# Fitting a nanobody to a DUF4926 domain-containing protein

The site on this DUF4926 domain-containing protein poses a mixed chemical problem. Aromatic rings, which favor burial against nonpolar side chains, lie close to carboxylates and histidines, which need water or a polar partner. A binder has to cover the first group without stranding the second. All structures here are computed, so read every change in binding as a prediction, not a measurement.

Target sequence: MNEVTNPELGAELGLAPGDTVEMVTDEWDFVAEKGERGKITHFLLDAGTTFVYVLFGDAHFPFTADEIKKVEVGQ

Starting nanobody: QVQLVESGGGLVQAGGSLRLSCAASRSDVNIDDMGWYRQAPGKQRELVADIYASGLAYYADSVKGRFTIARDNAKNTAYLQMNSLKPEDTAVYYCNAFFRDGKPYNLWGQGTQVTVSS

Here is the predicted structure of the unmutated complex.
Amino acid sequence: MNEVTNPELGAELGLAPGDTVEMVTDEWDFVAEKGERGKITHFLLDAGTTFVYVLFGDAHFPFTADEIKKVEVGQ
Amino acid sequence: QVQLVESGGGLVQAGGSLRLSCAASRSDVNIDDMGWYRQAPGKQRELVADIYASGLAYYADSVKGRFTIARDNAKNTAYLQMNSLKPEDTAVYYCNAFFRDGKPYNLWGQGTQVTVSS
């Protein structure tokens, strides 16, 4: 692939750019606290791992799918 | 004990170009992600471009086609080539580096001023 295929990578996880997600781990407290919400900017596949970039405050960071959960309407 | 040093800012006429550099003080650390953010007076800091260790890049819509981010992993240095500059690109540009090894954390540079005159 010439570039990262962001929507296809996200779709495999049930996620899309602009989705709101919530931190489910406290391993990242210096970056984003457990329970903090942010918006997905894009996705990246590297060495078999799909990273989910989430904007927390004014900066975005790559997380794995098990570190976040999607916030859905009606939840 | 990693520090980020930005350089390459300055005053330029609209339509001109600048190349920013962000050098990490150590080359023996693994930096997972490097990015450029900018902050204009009275505004929030915003993402401009980001590059992962693999070399894959992401750009804000406002700079796509005009800016190019690159990195040299041997030097732990990121570059931002800014072409077709506009007055609205005027801001302090900050480098950010993200580390996952051990306890995840990030670092910000001190910033470099870019001023684009009309």

Numbering runs sequentially along each chain and follows no antibody scheme. In the starting model, the binder's CDR3 loop lies against target W28, F30, F61 and P62, while CDR2 meets target H42, L44, D46 and H60. CDR1 reaches target Y53, and the framework rests on target D58 to H60. Each round makes substitutions in the parent sequence, meaning the best design so far.

## Round 1: Y52E + S54H + L56S

When Y52E + S54H + L56S is introduced, the complex is predicted to be much weaker. All three sit in CDR2, where the parent's Y52 lies against target L44 and D46, L56 touches L44, and S54 grazes D46. The variant has no reliable pose. Plausibly, glutamate removes a packing ring and brings negative charge up to an aspartate. The parent stays.

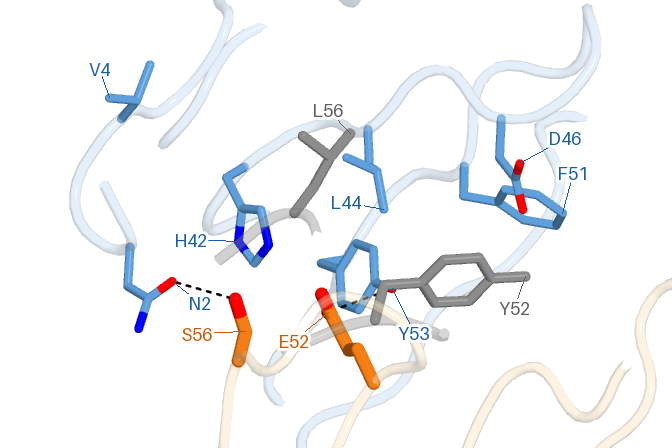
Y52E and L56S near target L44, D46 and F51, with old side chains gray, new ones orange and target residues blue. Dashes in these pictures mark polar contacts in a single prediction; the text counts only contacts that most of the models share.

## Round 2: S54R + N106A

With S54R + N106A, modelled binding rises. Serine 54 hardly reached target D46, whereas the long, positive arginine lies against it and forms a salt bridge. In CDR3, A106 keeps the asparagine's contact with target F61 and adds F30. Binder Y52 and D50 gain hydrogen bonds to target D46 and H60, respectively, although some packing is lost, including binder R100 against target W28. Either substitution may be responsible, and both are carried forward.

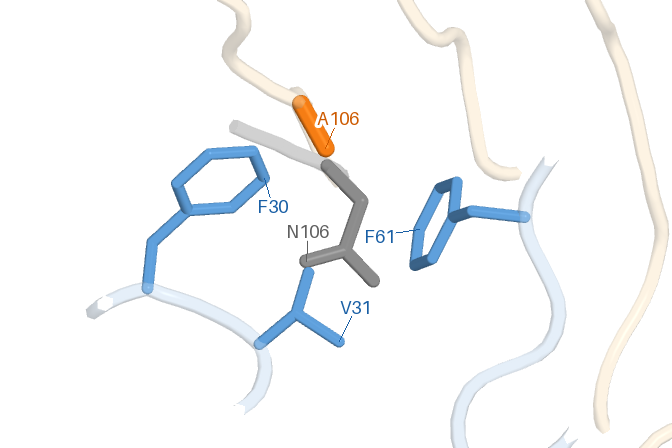
N106A beside target F30, V31 and F61.

## Round 3: A53R + Y105S

Judged against the parent sequence, the A53R + Y105S variant's predicted hold is firmer. Binder A53 had no lasting contact, but R53 joins R54 in pairing with target D46, which suggests that this carboxylate welcomes more positive charge. CDR3 position 105 only brushes target F30, as either tyrosine or serine. Elsewhere, binder K64 forms a salt bridge to target E3 and binder R100 returns to target W28, while binder A106 leaves target F61. This variant becomes the parent.

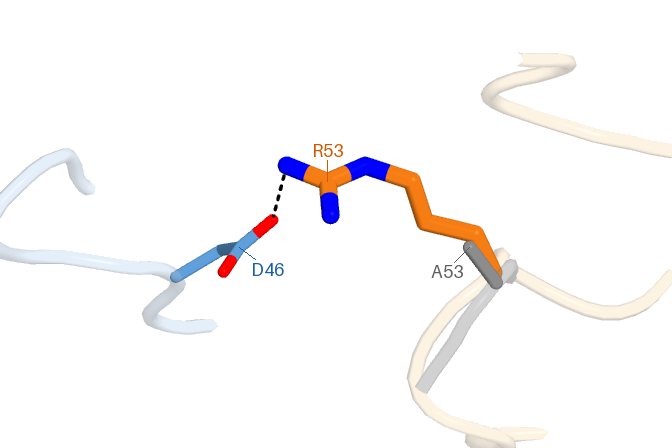
A53R with target D46.

## Round 4: I51M + A57H + P104K

Introducing I51M + A57H + P104K gives a far weaker predicted complex. Proline 104 in CDR3 nestles against target E27, W28 and F30; lysine keeps E27 and W28 but misses F30. Proline's rigid ring may both shape the loop and suit the aromatic surface. In CDR2, M51 loses a faint contact with target Y53, and H57 only grazes target M1. Framework packing on target D58 and A59 also recedes. The parent stays.

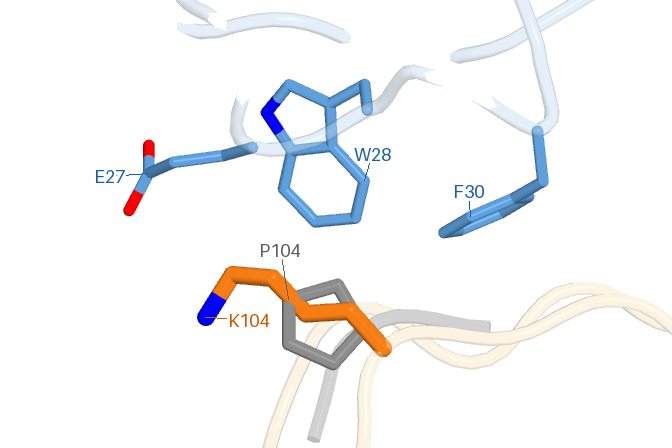
P104K beside target E27, W28 and F30.

## Round 5: Y59M + N96W

With Y59M + N96W, modelled binding drops sharply. Tryptophan at the base of CDR3 meets target F61, just as asparagine did, while M59 in CDR2 gives up light contacts with target M1 and E3. Binder Y52 slips off target F51 and Y53, and the binder's K64 salt bridge breaks. The bulky indole may be nudging the surfaces apart. Neither substitution is kept.

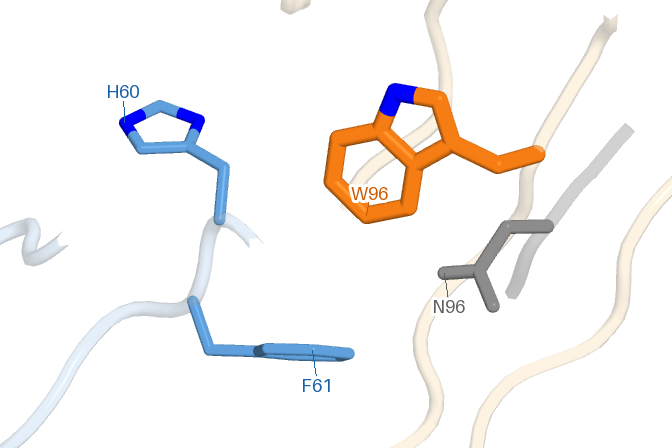
N96W beside target H60 and F61.

## Round 6: Y52V + R54N + L56M

Relative to the parent, the Y52V + R54N + L56M variant's predicted hold is looser. Valine still touches target L44, D46 and F51, but loses the tyrosine's reach to Y53 and P62 and its hydrogen bond to D46. Binder N54 trades the salt bridge for hydrogen bonds to target L45 and D46, and M56 spreads over target N6, L9, L44 and L45. The pose shifts, and binder Y58 leaves target T41 and H60. The new contacts apparently fail to repay these losses, and the parent stays.

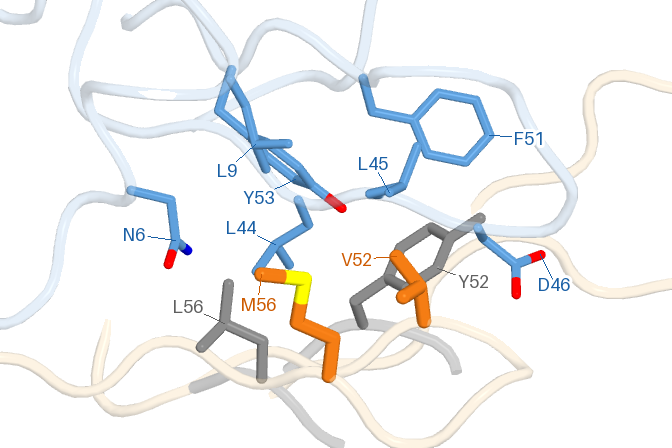
Y52V and L56M near target L9, L44, L45, D46 and F51.

## Round 7: Y52K + N96K

When Y52K + N96K is introduced, the predicted complex is much weaker, and no dependable pose emerges. Lysine might seem a good partner for target D46, but binder Y52 also covers target L44, F51, Y53 and P62, which a slender charged chain probably does poorly. K96 puts another charge where the parent meets nonpolar target F61. Both are discarded.

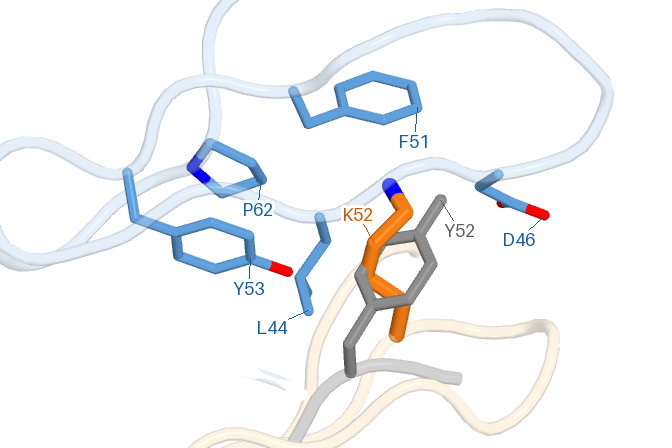
Y52K among target L44, D46, F51, Y53 and P62.

## Round 8: Y58R + F98I + F99W

With Y58R + F98I + F99W, computed binding falls steeply. The parent's Y58 in CDR2 spans target E3, T41, H42 and H60, its F98 in CDR3 fits against target W28, F61 and P62, and its F99 only skims W28. The variant cannot be placed reliably, but removing two well-seated rings is a likely cause. The parent stays.

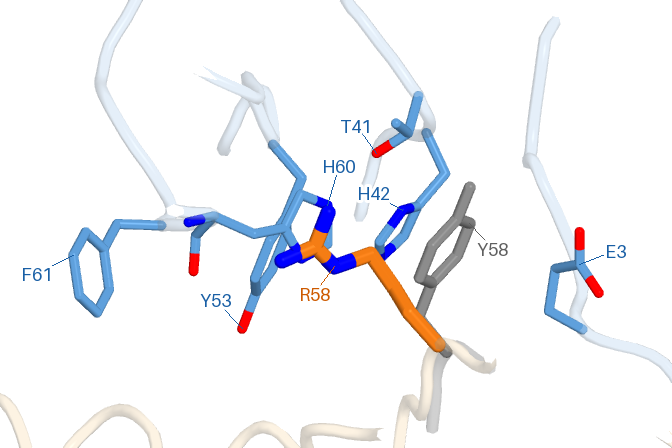
Y58R near target E3, T41, H42 and H60, with the variant laid onto the parent's pose.

## Round 9: Y52K + R100V

Judged against the parent, the Y52K + R100V variant's predicted hold is far looser, with no trustworthy pose. Arginine 100 in CDR3 lies along target W28 and F51, donates a hydrogen bond to the P62 backbone and pairs with E67. Valine is short and has no polar group for either bond. Since the Y52 ring goes too, the blame cannot be divided. Neither change is kept.

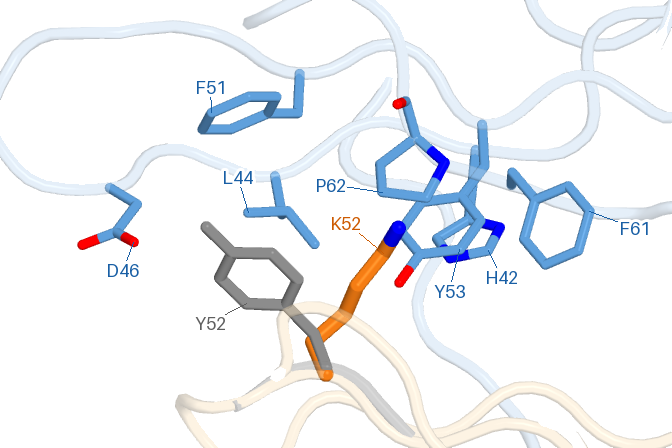
Y52K near target L44, D46, F51 and Y53, with the variant laid onto the parent's pose.

## Round 10: F99M + R100K

Introducing F99M + R100K makes the predicted complex much weaker. Lysine retains the contacts with target W28, F51 and the P62 backbone, but not the salt bridge to E67. Arginine's longer reach and forked tip may be needed to serve both polar partners at once. M99 loses a marginal touch on target W28, and binder Y52 and N96 also shed aromatic contacts. The parent stays.

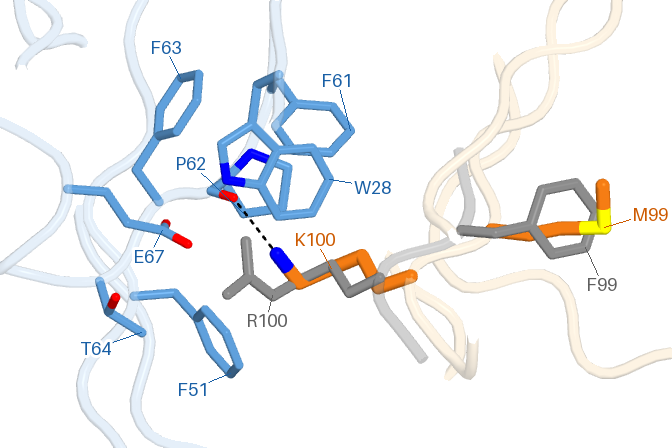
R100K and F99M near target W28, F51, P62 and E67.

## Round 11: A57H + Y58W + R100V

With A57H + Y58W + R100V, modelled binding drops sharply, leaving the pose uncertain. Binder A57 had no lasting contact to lose. Tryptophan keeps position 58 aromatic but may be too broad beside target H42 and H60, and V100 again cannot pair with target E67. The variant is set aside.

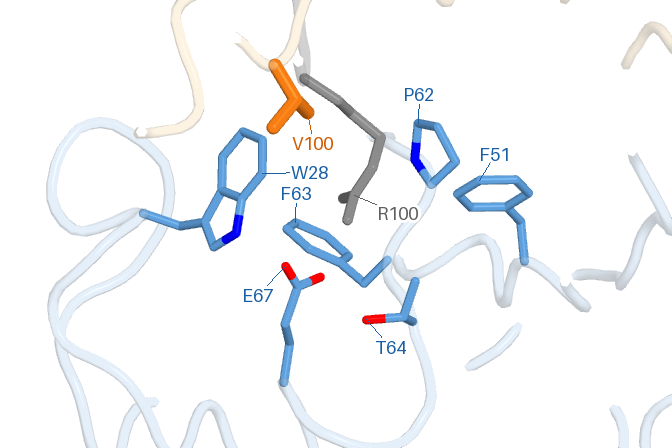
R100V near target W28, F51, P62 and E67, with the variant laid onto the parent's pose.

## Round 12: L56G + N96T + D101R

Relative to the parent, the L56G + N96T + D101R variant's predicted hold is firmer. The contacts do not explain why: G56 gives up the leucine's packing on target V4 and L44, T96 only grazes target F61, and position 101 has no lasting contact before or after. Glycine may relax CDR2, or replacing aspartate with arginine may suit this acidic target from a distance. All three are carried forward.

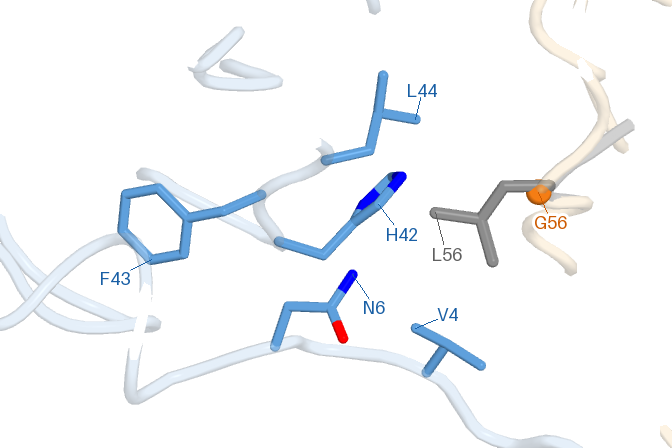
L56G near target V4, H42 and L44.

## Round 13: R54S + G102R + S105Y

When R54S + G102R + S105Y is introduced, the predicted complex is far weaker. Serine 54 hydrogen bonds to target D46 but cannot form the salt bridge. Y105 settles against target F30 and V31, while R102, like the glycine, makes no lasting contact. The pose shifts, and binder Y52 loses its hydrogen bond to target D46. The added CDR3 packing seems not to offset the weakened pairing there. The parent stays.

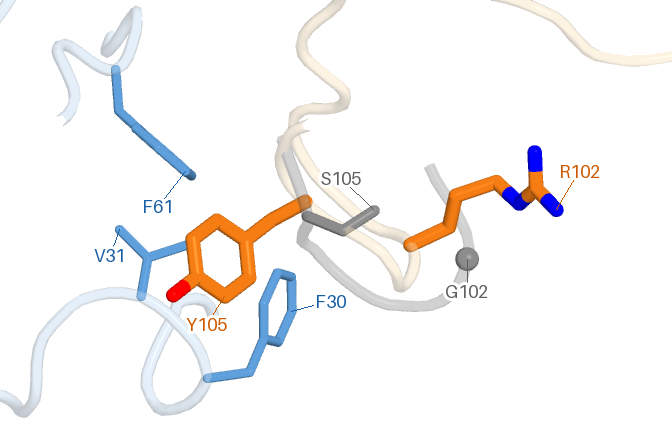
S105Y and G102R near target F30, V31 and F61, with the old binder laid onto the new pose.

## Round 14: Y58L + R100I + S105I

With Y58L + R100I + S105I, computed binding falls steeply, and the pose is unresolved. Leucine removes the ring lying on target T41, H42 and H60, and I100 cannot bond to target P62 or E67. I105 replaces a serine that only brushed target W28 and F30. Nonpolar bulk appears to be a poor substitute for specific fit, and the parent stays.

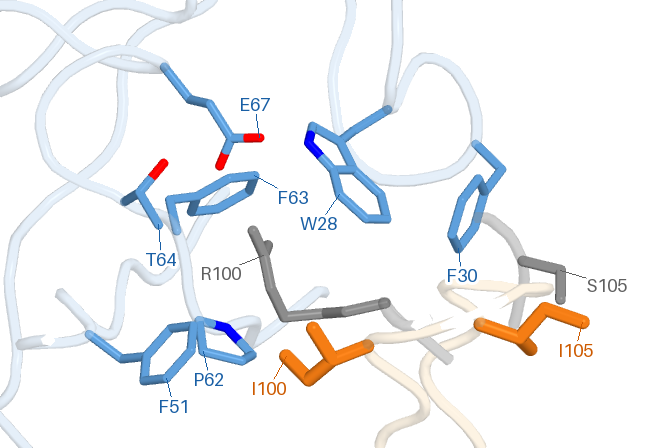
R100I and S105I near target W28, F30, F51 and E67.

## Round 15: I51E + P104A

Judged against the parent, the I51E + P104A variant's predicted hold is far looser, with no credible pose. Binder I51 scarcely meets target Y53, and this position usually faces a nanobody's core, where a charge could disturb the fold. Alanine also removes the proline ring from target E27, W28 and F30. Either could explain the loss, and neither is kept.

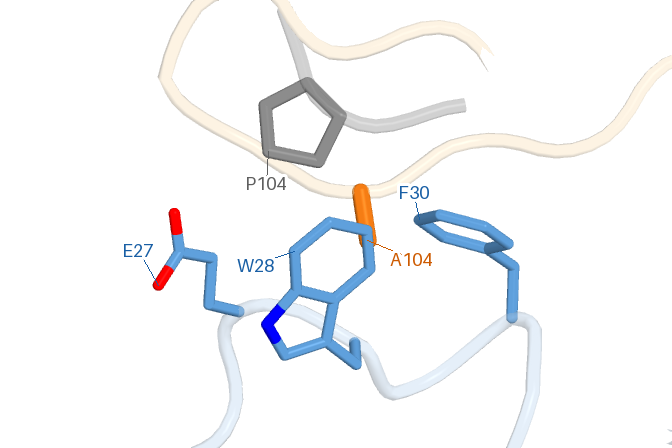
P104A beside target E27, W28 and F30, with the variant laid onto the parent's pose.

## Round 16: D33N + D50N + R100T

Introducing D33N + D50N + R100T gives a much weaker predicted complex that cannot be positioned reliably. In the parent, D33 in CDR1 hydrogen bonds to target Y53, and D50 in CDR2 to target H60. Asparagine keeps their shape but is a weaker acceptor, and T100 is probably too short to reach target E67. The parent stays.

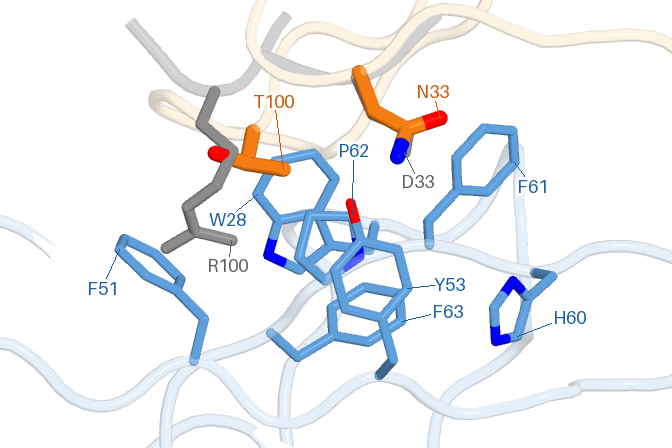
R100T and D33N near target W28, F51, Y53 and P62, with the variant laid onto the parent's pose.

## Round 17: D50N + S105T

With D50N + S105T, modelled binding drops sharply, and no dependable pose remains. Both changes look mild. Neutralizing binder D50 may weaken its hydrogen bond to target H60, though a branched threonine near target W28 and F30 could also disturb CDR3. The parent stays.

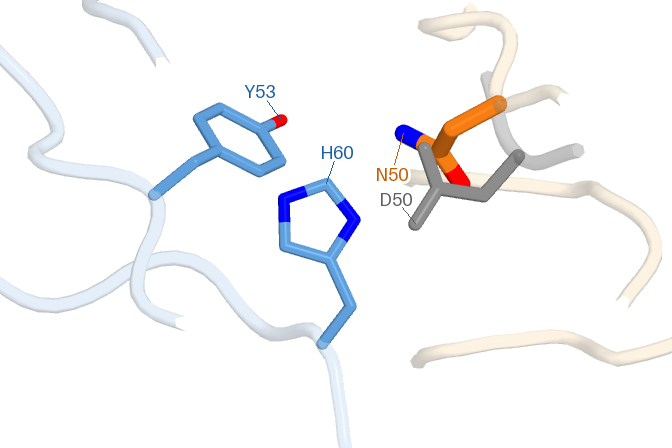
D50N beside target Y53 and H60.

## Round 18: F98K + R100V + S105M

Relative to the parent, the F98K + R100V + S105M variant's predicted hold is far looser, and its pose is uncertain. Lysine puts a charge where phenylalanine met target W28, F61 and P62, V100 removes the partner of target E67, and M105 enlarges a peripheral residue. CDR3 probably loses its packing and its polar anchor together. The variant is discarded.

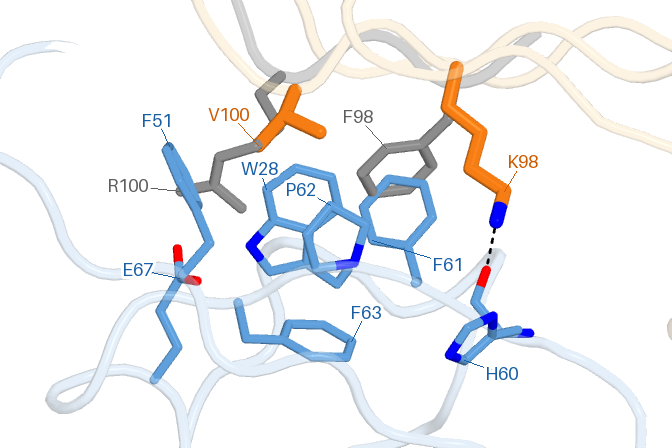
R100V and F98K near target W28, F61, P62 and E67.

## The resulting design

The best design comes from round 12 and carries A53R + S54R + L56G + N96T + D101R + Y105S + N106A. It is predicted to bind far better than the starting nanobody, with a confidently modelled interface.

Final sequence: QVQLVESGGGLVQAGGSLRLSCAASRSDVNIDDMGWYRQAPGKQRELVADIYRRGGAYYADSVKGRFTIARDNAKNTAYLQMNSLKPEDTAVYYCTAFFRRGKPSALWGQGTQVTVSS

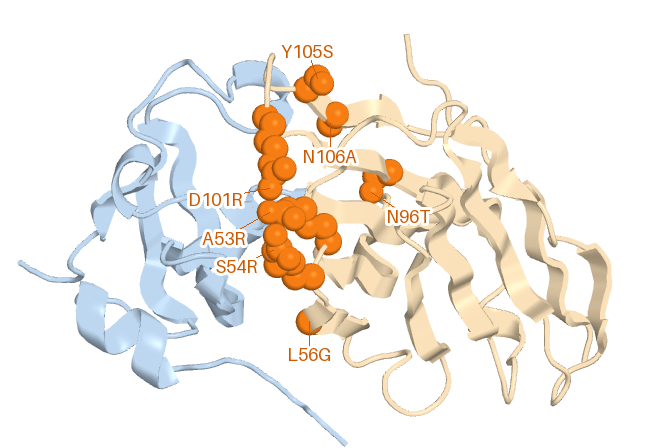
The whole final complex, with the target pale blue, the binder pale orange and side chains that differ from the start as orange spheres.

## What this target wants

Because substitutions always came in groups, each preference is an inference. The predictions favor positive side chains that reach the target's carboxylates: binder R53 and R54 at target D46, R100 at E67, and the framework's R45 and K64 at D58 and E3. At binder position 100, every variant lacking arginine fares much worse, even the one with lysine.

They also favor rings on the binder: Y52 across target L44, D46 and F51, Y58 on H42 and H60, F98 among W28, F61 and P62, and P104 against W28 and F30. Binder aspartates 33 and 50 appear worth keeping for target Y53 and H60, as do framework Y37 and L47 around target H60. Small residues serve well at binder positions 56, 96, 105 and 106.

The models argue against replacing those rings with charged or smaller side chains, neutralizing the aspartates, or adding bulk at position 96. They also caution against giving up a salt bridge for extra packing at the edge of the site.